Varying a minibinder against a MarR family regulator

The surface this binder covers is a largely helical patch, mixing nonpolar and polar side chains, on a MarR family transcriptional regulator. The binder is a helical protein of 90 residues. All structures and binding outcomes here are computed predictions, and experiments might show something different.

Target sequence: MQVELSRGLKLSAVLREYIPDSTPNGFAIFMVVAQREGLAAGDLVDALDMPKSTISRNLKKLSDRFSPRQEGLDLIRLEHDNADYRVRRAFLTKRGKEFLAAITCALS

Starting binder: SSEEEFSEAFRKLVEAAKEGNQKEALKQLRKMLRIAEENGDSSALLYVLVLAGGVLYIFLQGKEKLDPKVEKEIARIGKKALKKLQKMEQ

Folding the sequences together gives this model.
Amino acid sequence: MQVELSRGLKLSAVLREYIPDSTPNGFAIFMVVAQREGLAAGDLVDALDMPKSTISRNLKKLSDRFSPRQEGLDLIRLEHDNADYRVRRAFLTKRGKEFLAAITCALS
Amino acid sequence: SSEEEFSEAFRKLVEAAKEGNQKEALKQLRKMLRIAEENGDSSALLYVLVLAGGVLYIFLQGKEKLDPKVEKEIARIGKKALKKLQKMEQ
């Protein structure tokens, strides 16, 4: 934190605020969903060459509830597909859109 | 120092993104990846991963078409950063 603002490192502060404990896999998944909302886990496996278990775990962490006792980051929400209720698709939450806006603002 | 060089590349990346300068953005991302890899710096690698995604998003939303070759290379930079970070987590 010491000199980050003096060197124009707004992005570091944004990352610390929104995903302080997230892994690089979580960042990658979030950014792909931000580019194309509505992707299912299988689409993310294909896009990122990640195991489905890795995708599922990170989607839970990015959602509002990671486990029964632990809240997630609330950056993504999962919604059931209208055509196949067993498929869930990933979308940005309000907080996820704020995070994306903060990232792009640091680049603008 | 490598820290100063990384910070300067970041500033230039920000300027390139603001101007829609696709080739300059790619150049600076490549430099940032090189520095992060040379130092084994996981925080810098995470920066590169996020910035590659953010730059792609900005260019895909822009009024000028994204050069397919530039798009592919920026995506490749992001994937290289991700792959390196995954190894460091093992």
């Amino acid at each position: 934190m010491q000199v980050e603002l003096s060197r124009g490192l707004k992005l570091s502060a944004v990352l610390r605020e929104y995903i302080p404990d997230s892994t690089p896999n979580g960042f990658a998944i979030f950014m792909v969903v931000a580019q194309r909302e509505g992707l299912a886990a299988g689409d993310l496996v294909d896009a990122l060459d990640m195991p489905k278990s890795t995708i599922s775990r990170n989607l839970k962490k990015l959602s509002d509830r990671f486990s029964p006792r632990q809240e997630g980051l609330d950056l993504i929400r999962l919604e059931h597909d209208n055509a196949d209720y067993r498929v869930r698709r990933a979308f940005l939450t309000k907080r996820g859109k704020e995070f994306l806006a903060a990232i792009t603002c640091a680049l603008s | 120092s490598s820290e100063e060089e990384f910070s300067e590349a970041f500033r230039k990346l920000v300027e390139a993104a603001k101007e829609g300068n696709q080739k300059e953005a790619l150049k600076q991302l490549r430099k940032m990846l090189r520095i992060a890899e040379e130092n084994g710096d996981s925080s810098a690698l995470l920066y590169v991963l996020v910035l590659a995604g953010g730059v792609l998003y900005i260019f895909l939303q822009g009024k000028e078409k994204l050069d397919p070759k530039v798009e592919k290379e920026i995506a490749r930079i992001g994937k290289k950063a991700l792959k390196k970070l995954q190894k460091m987590e093992q």

Each step makes one or two swaps in the working design, the best binder so far, and swaps carry forward only where stated. Target residues are always labelled as such; all others are the binder's.

Step 1. L60→Q alters helix 3 of the starting binder, which has no reliable placement on the target and so no assignable contacts. Claim: the variant is a better binder. Agree or disagree? Result: Agree, it is predicted to bind far better, and the swap is kept. Q60 rests against target Q35, a polar neighbour that probably suits an amide better than a leucine.

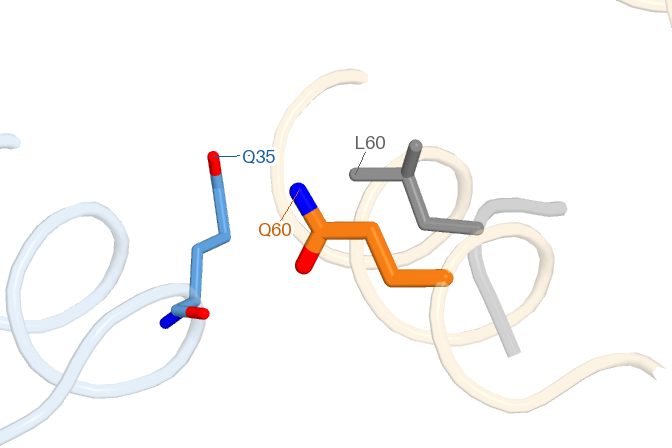
L60→Q beside target Q35, with the old side chain gray, the new one orange and the target's residues blue. Each close-up shows one of several predicted models, with close polar atoms joined by dashes; the description keeps to bonds found in a majority of the models.

Step 2. In helix 3, L46 lies against target F27, and G53 grazes target M31 and Q35. If you try L46→R with G53→I, what do you anticipate? Result: A large predicted decline, with no dependable bound arrangement. Either a charge beside the aromatic ring or crowding at position 53 could be responsible.

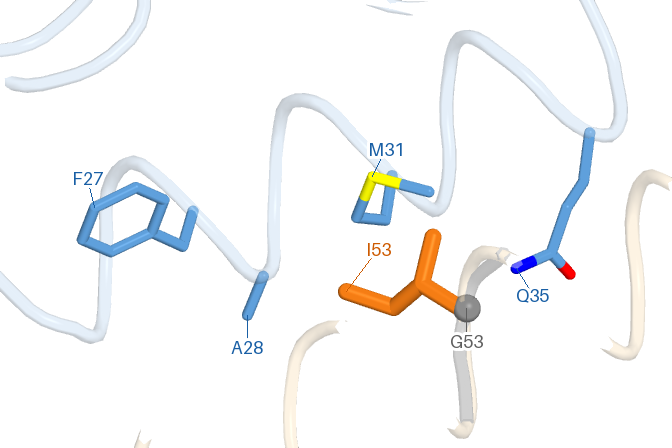
G53→I laid onto the earlier design's pose, with target F27, A28, M31 and Q35.

Step 3. I58 in helix 3 touches target T104 and L107, while Q86 in helix 4 hydrogen-bonds to target N25. Would a variant with I58→T and Q86→Y outcompete the working design? Result: No, it is expected to lose by a wide margin, and its placement becomes uncertain. Reduced nonpolar packing or the bulky new ring may be the cause.

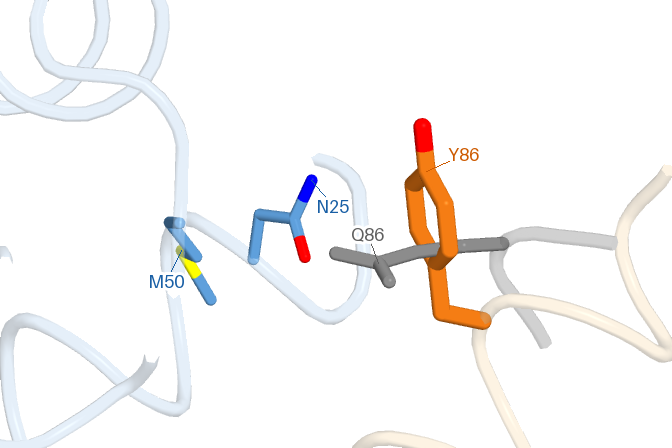
Q86→Y with target N25 and M50.

Step 4. V14 in helix 1 contacts target R7 and L107, and L46 meets target F27. Does V14→M with L46→H help or hurt? Result: It hurts predicted binding badly, leaving no trustworthy complex. Both polar replacements of L46 accompany steep losses, suggesting a need for a nonpolar residue, though neither is tested alone.

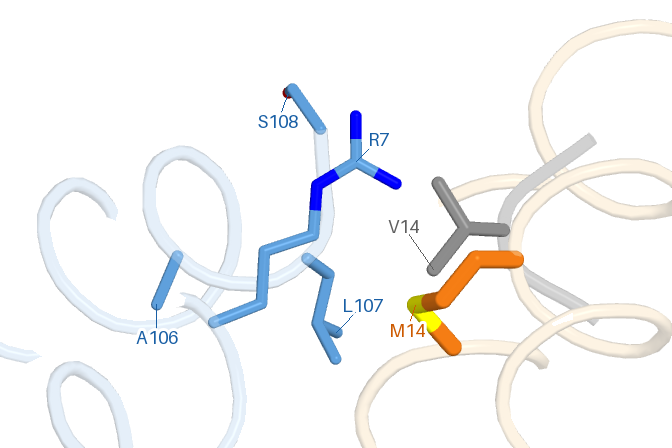
V14→M with target R7, A106, L107 and S108.

Step 5. G53 only brushes target M31 and Q35. In your view, is G53→D a gain or a loss? Result: Seemingly a large loss in computed binding, and the binder has no clear position. Glycine probably lets helix 3 approach closely, whereas aspartate adds bulk and a charge that is costly to bury.

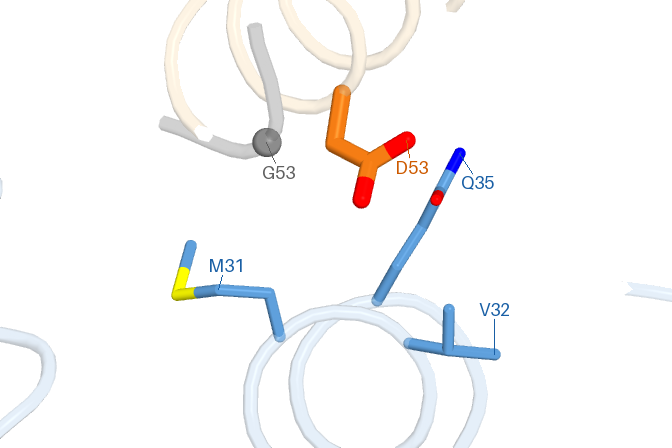
G53→D with target M31, V32 and Q35.

Step 6. G54 in helix 3 scarcely reaches target M31, I103, T104 and L107, and Q86 hydrogen-bonds to target N25. What happens when the binder carries G54→Y and Q86→N? Result: Predicted binding improves greatly, and both swaps are kept. Y54 nestles against target I103, T104 and L107 and hydrogen-bonds to that threonine, while N86 retains the bond to target N25. Among other shifts, the G53 backbone gains a hydrogen bond to target Q35. The ring plausibly fills vacant space, but the two swaps' contributions cannot be separated.

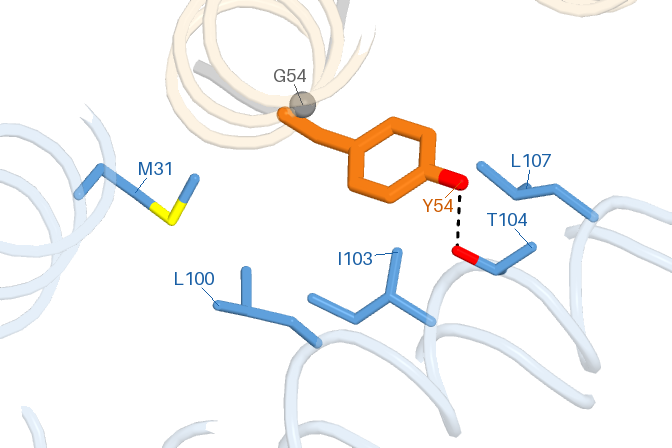
G54→Y with target M31, L100, I103, T104 and L107.

Step 7. S7 in helix 1 makes no lasting contact with the target. Claim: the S7→N variant binds better than the working design. Agree or disagree? Result: Disagree; the two are predicted to be about equal. N7 merely skims target E4, probably too lightly to matter.

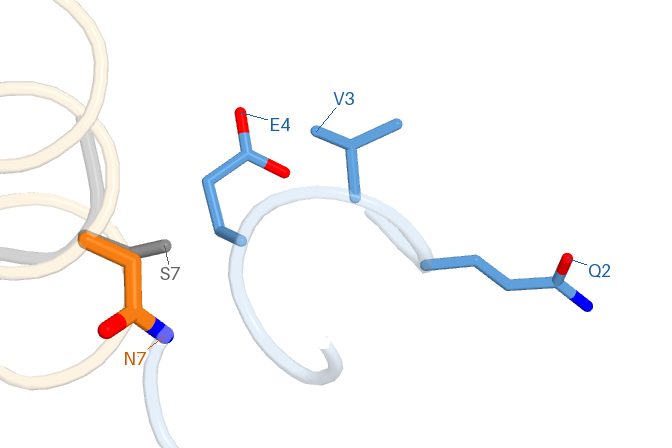
S7→N with target Q2, V3 and E4.

Step 8. In helix 3, Y47 lies against target G8 and L11 and hydrogen-bonds to target S12 and the backbone of target G8. V50 touches target L11 and F27. What would you anticipate from Y47→E with V50→L? Result: Essentially no change in modelled binding. E47 just reaches target R7, and L50 contacts target L11 and L15. The larger leucine and shifts elsewhere, including a new hydrogen bond from E71 to target Q35, may offset the lost ring.

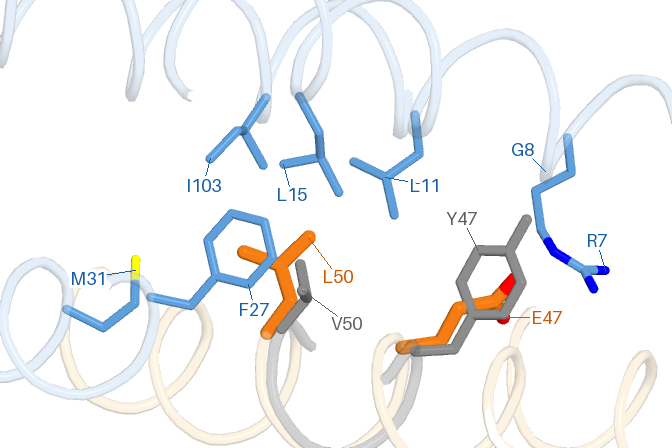
Y47→E and V50→L with target R7, G8, L11, L15 and F27.

Step 9. R11 in helix 1 grazes target R7, while Y47 has its packing and hydrogen bonds around target G8, L11 and S12. Would a variant with R11→K and Y47→F outcompete the working design? Result: Yes, it is predicted to, and both swaps are kept. K11 rests on target E4, and F47 stays against target G8 and L11 without the hydrogen bonds, which appear dispensable. Less repulsion from target R7 or better seating of helix 3, where L49 now meets target A28, could explain the gain.

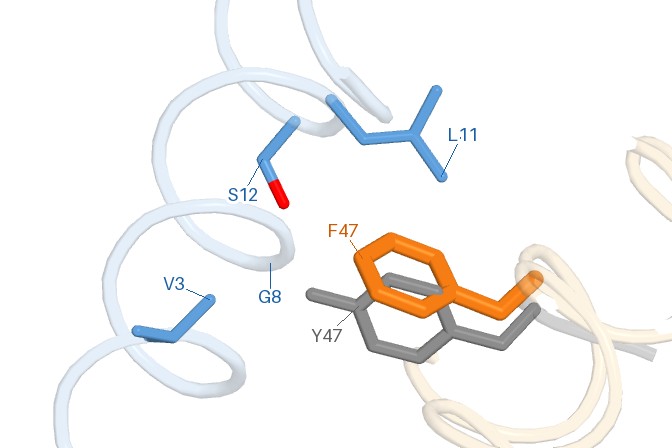
Y47→F with target V3, G8, L11 and S12.

Step 10. E89 in helix 4 leans on target P24. Does E89→K help or hurt? Result: Neither, by prediction. K89 touches the same proline, so the contact probably depends on the side chain's carbon stem more than on its charge.

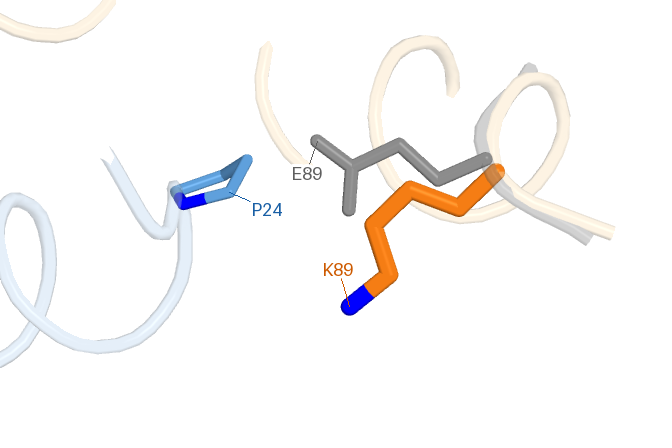
E89→K with target P24.

Step 11. In helix 1, V14 contacts target R7 and L107, and K18 sits near that arginine's like charge. Would you call V14→I with K18→L a gain or a loss? Result: Seemingly a loss in predicted binding. I14 touches only target L107, and L18 has no persistent contact. Losing the packing against target R7 may outweigh any relief from repulsion.

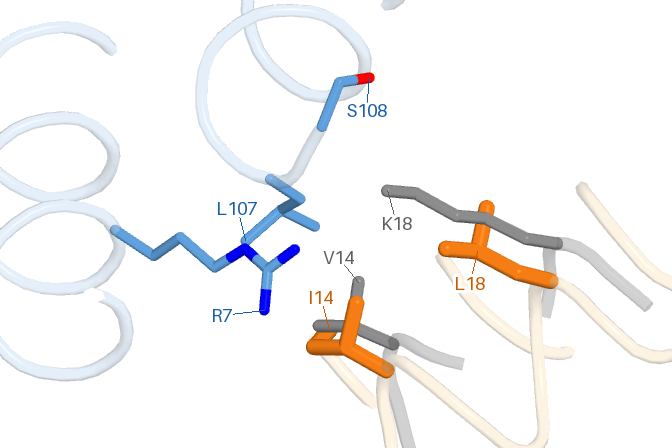
V14→I and K18→L with target R7, L107 and S108.

Step 12. E71 in helix 4 hydrogen-bonds to target Q35. What happens to binding with E71→L? Result: It is expected to deteriorate. L71 makes no stable contact, and two other helix 4 contacts, with target L48 and M50, disappear. The glutamate's bond, which leucine cannot form, may help position this helix.

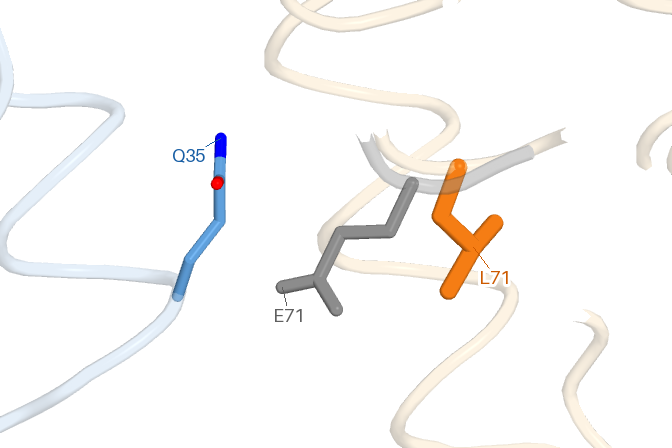
E71→L with target Q35.

Step 13. K79 in helix 4 lies along target L48 and forms a salt bridge with target D49. Claim: the K79→M variant is the better binder. Agree or disagree? Result: Disagree; it is computed to bind worse. M79 still meets target L48 but has no charge to pair with target D49, a likely reason for the drop.

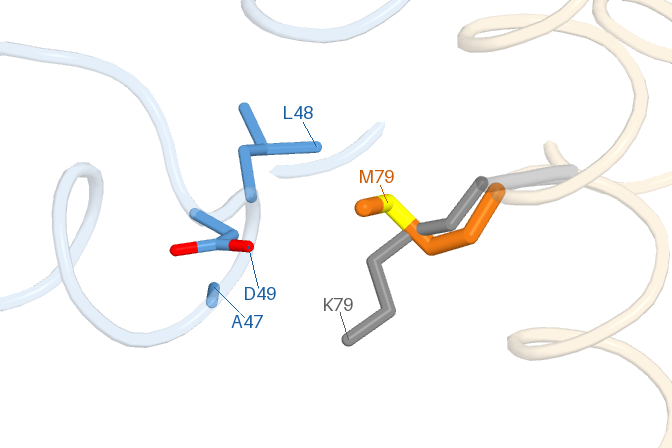
K79→M with target A47, L48 and D49.

Step 14. N86 hydrogen-bonds to target N25. If you try N86→Y, what outcome do you expect? Result: A predicted decline. Y86 touches target P24 and N25 and hydrogen-bonds to the latter's side chain and backbone, so its own contacts do not explain the loss. Nearby L82 loses contact with target A28 and M50, suggesting that the ring disturbs its neighbour's fit.

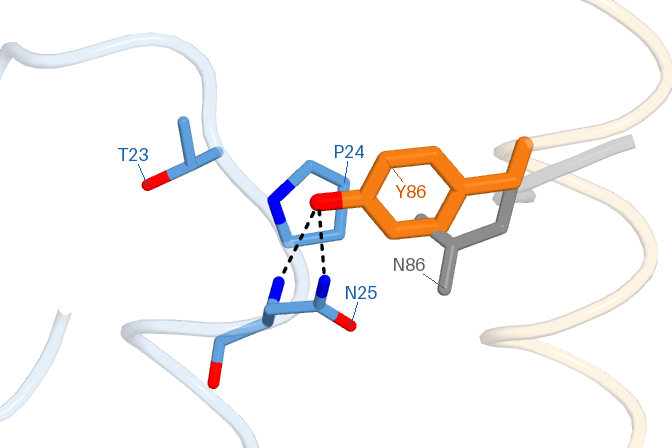
N86→Y with target T23, P24 and N25.

Step 15. Y54 sits against target I103, T104 and L107, hydrogen-bonding to the threonine, and E89 touches target P24. Would a variant with Y54→F and E89→L outcompete the working design? Result: No, it is predicted to lose heavily. Both new residues retain the packing, but the bond to target T104 is gone, along with some contacts elsewhere. Since position 89 tolerates lysine, the missing hydroxyl is the likelier cause, although this pair cannot prove it.

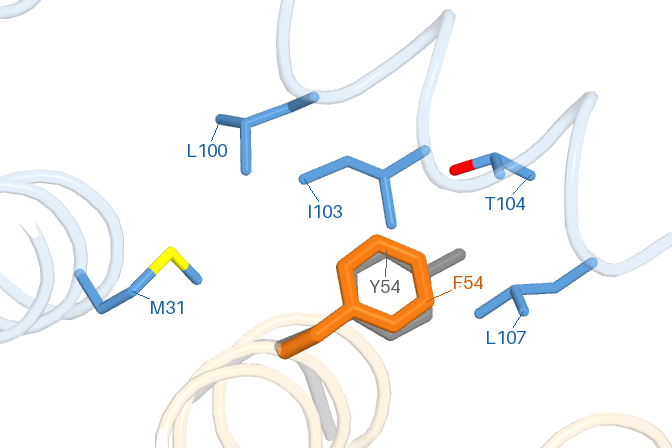
Y54→F with target M31, L100, I103, T104 and L107.

Step 16. V14 contacts target R7 and L107, and G53 brushes target M31. Does V14→I with G53→F help or hurt? Result: It hurts modelled binding. I14 again loses target R7. F53 reaches target A28, M31, V32 and L48, but L46 and L49 lose their hold on target F27 and A28, respectively. The ring may displace helix 3, though either swap could be to blame.

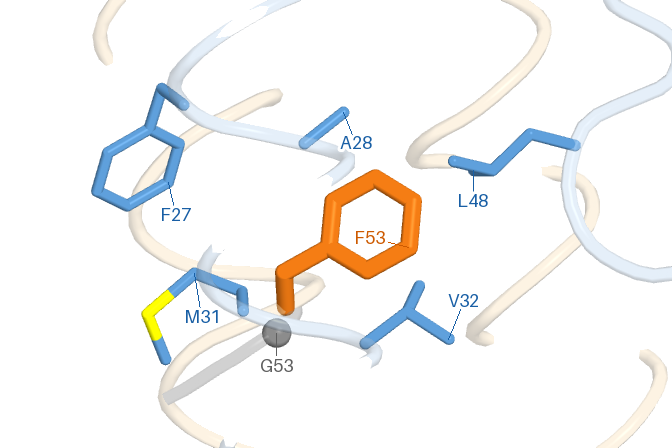
G53→F with target F27, A28, M31, V32 and L48.

Step 17. F10 in helix 1 rests against target R7 and L107. Is F10→M a gain or a loss, in your view? Result: Seemingly neither; the prediction is a wash. M10 keeps only target R7, but L51 picks up target L107 and F47 reaches target S12 and L15, which may compensate.

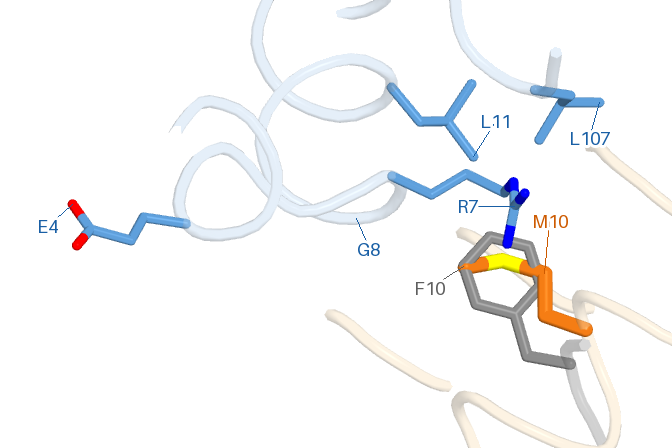
F10→M with target E4, R7, G8, L11 and L107.

Step 18. K79 contacts target L48 and pairs with the charge of target D49. What happens when the binder carries K79→L? Result: Predicted binding weakens. L79 keeps target L48, and the salt bridge is the only contact lost. As with methionine, nonpolar packing apparently cannot replace the charge pair.

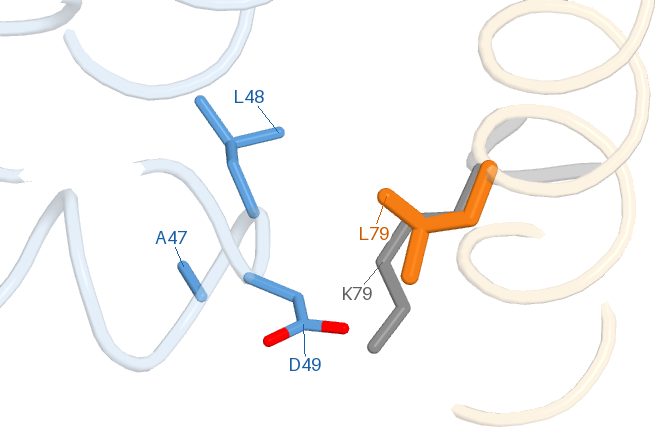
K79→L with target A47, L48 and D49.

The best design overall comes from step 9. It carries R11→K, Y47→F, G54→Y, L60→Q and Q86→N, and is predicted to bind far better than the start.

Final binder: SSEEEFSEAFKKLVEAAKEGNQKEALKQLRKMLRIAEENGDSSALLFVLVLAGYVLYIFQQGKEKLDPKVEKEIARIGKKALKKLNKMEQ

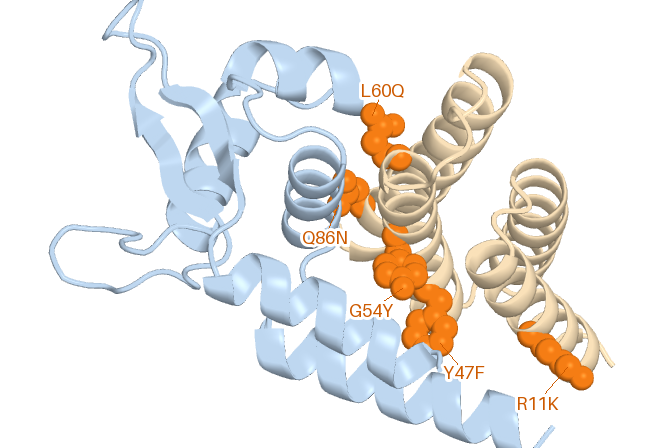
The whole final complex, with the target pale blue, the binder pale orange and the side chains that differ from the start as orange spheres.

The predictions favor a largely nonpolar helix 3 at the heart of the interface, with L46, F47, L49, V50 and L51 covering target L11, L15, P24, F27 and A28. They prefer tiny glycine at 53, polar glutamine at 60 beside target Q35, and tyrosine at 54, whose ring meets target I103 and L107 and whose hydroxyl probably matters for target T104.

On helix 4, they favor matched polar partners: E71 for target Q35, positive K79 for target D49 and a compact amide at 86 for target N25, with L82 packed alongside. On helix 1, valine appears to suit position 14, between target R7 and L107, while positions 7 and 10 tolerate the swaps tried.

The changes to avoid, by these predictions, are nonpolar replacements at 71 or 79, aspartate at 53 and tyrosine at 86. Paired swaps also warn, less firmly, against bulk at 53, polar residues at 46, larger residues at 14 and loss of the hydroxyl at 54.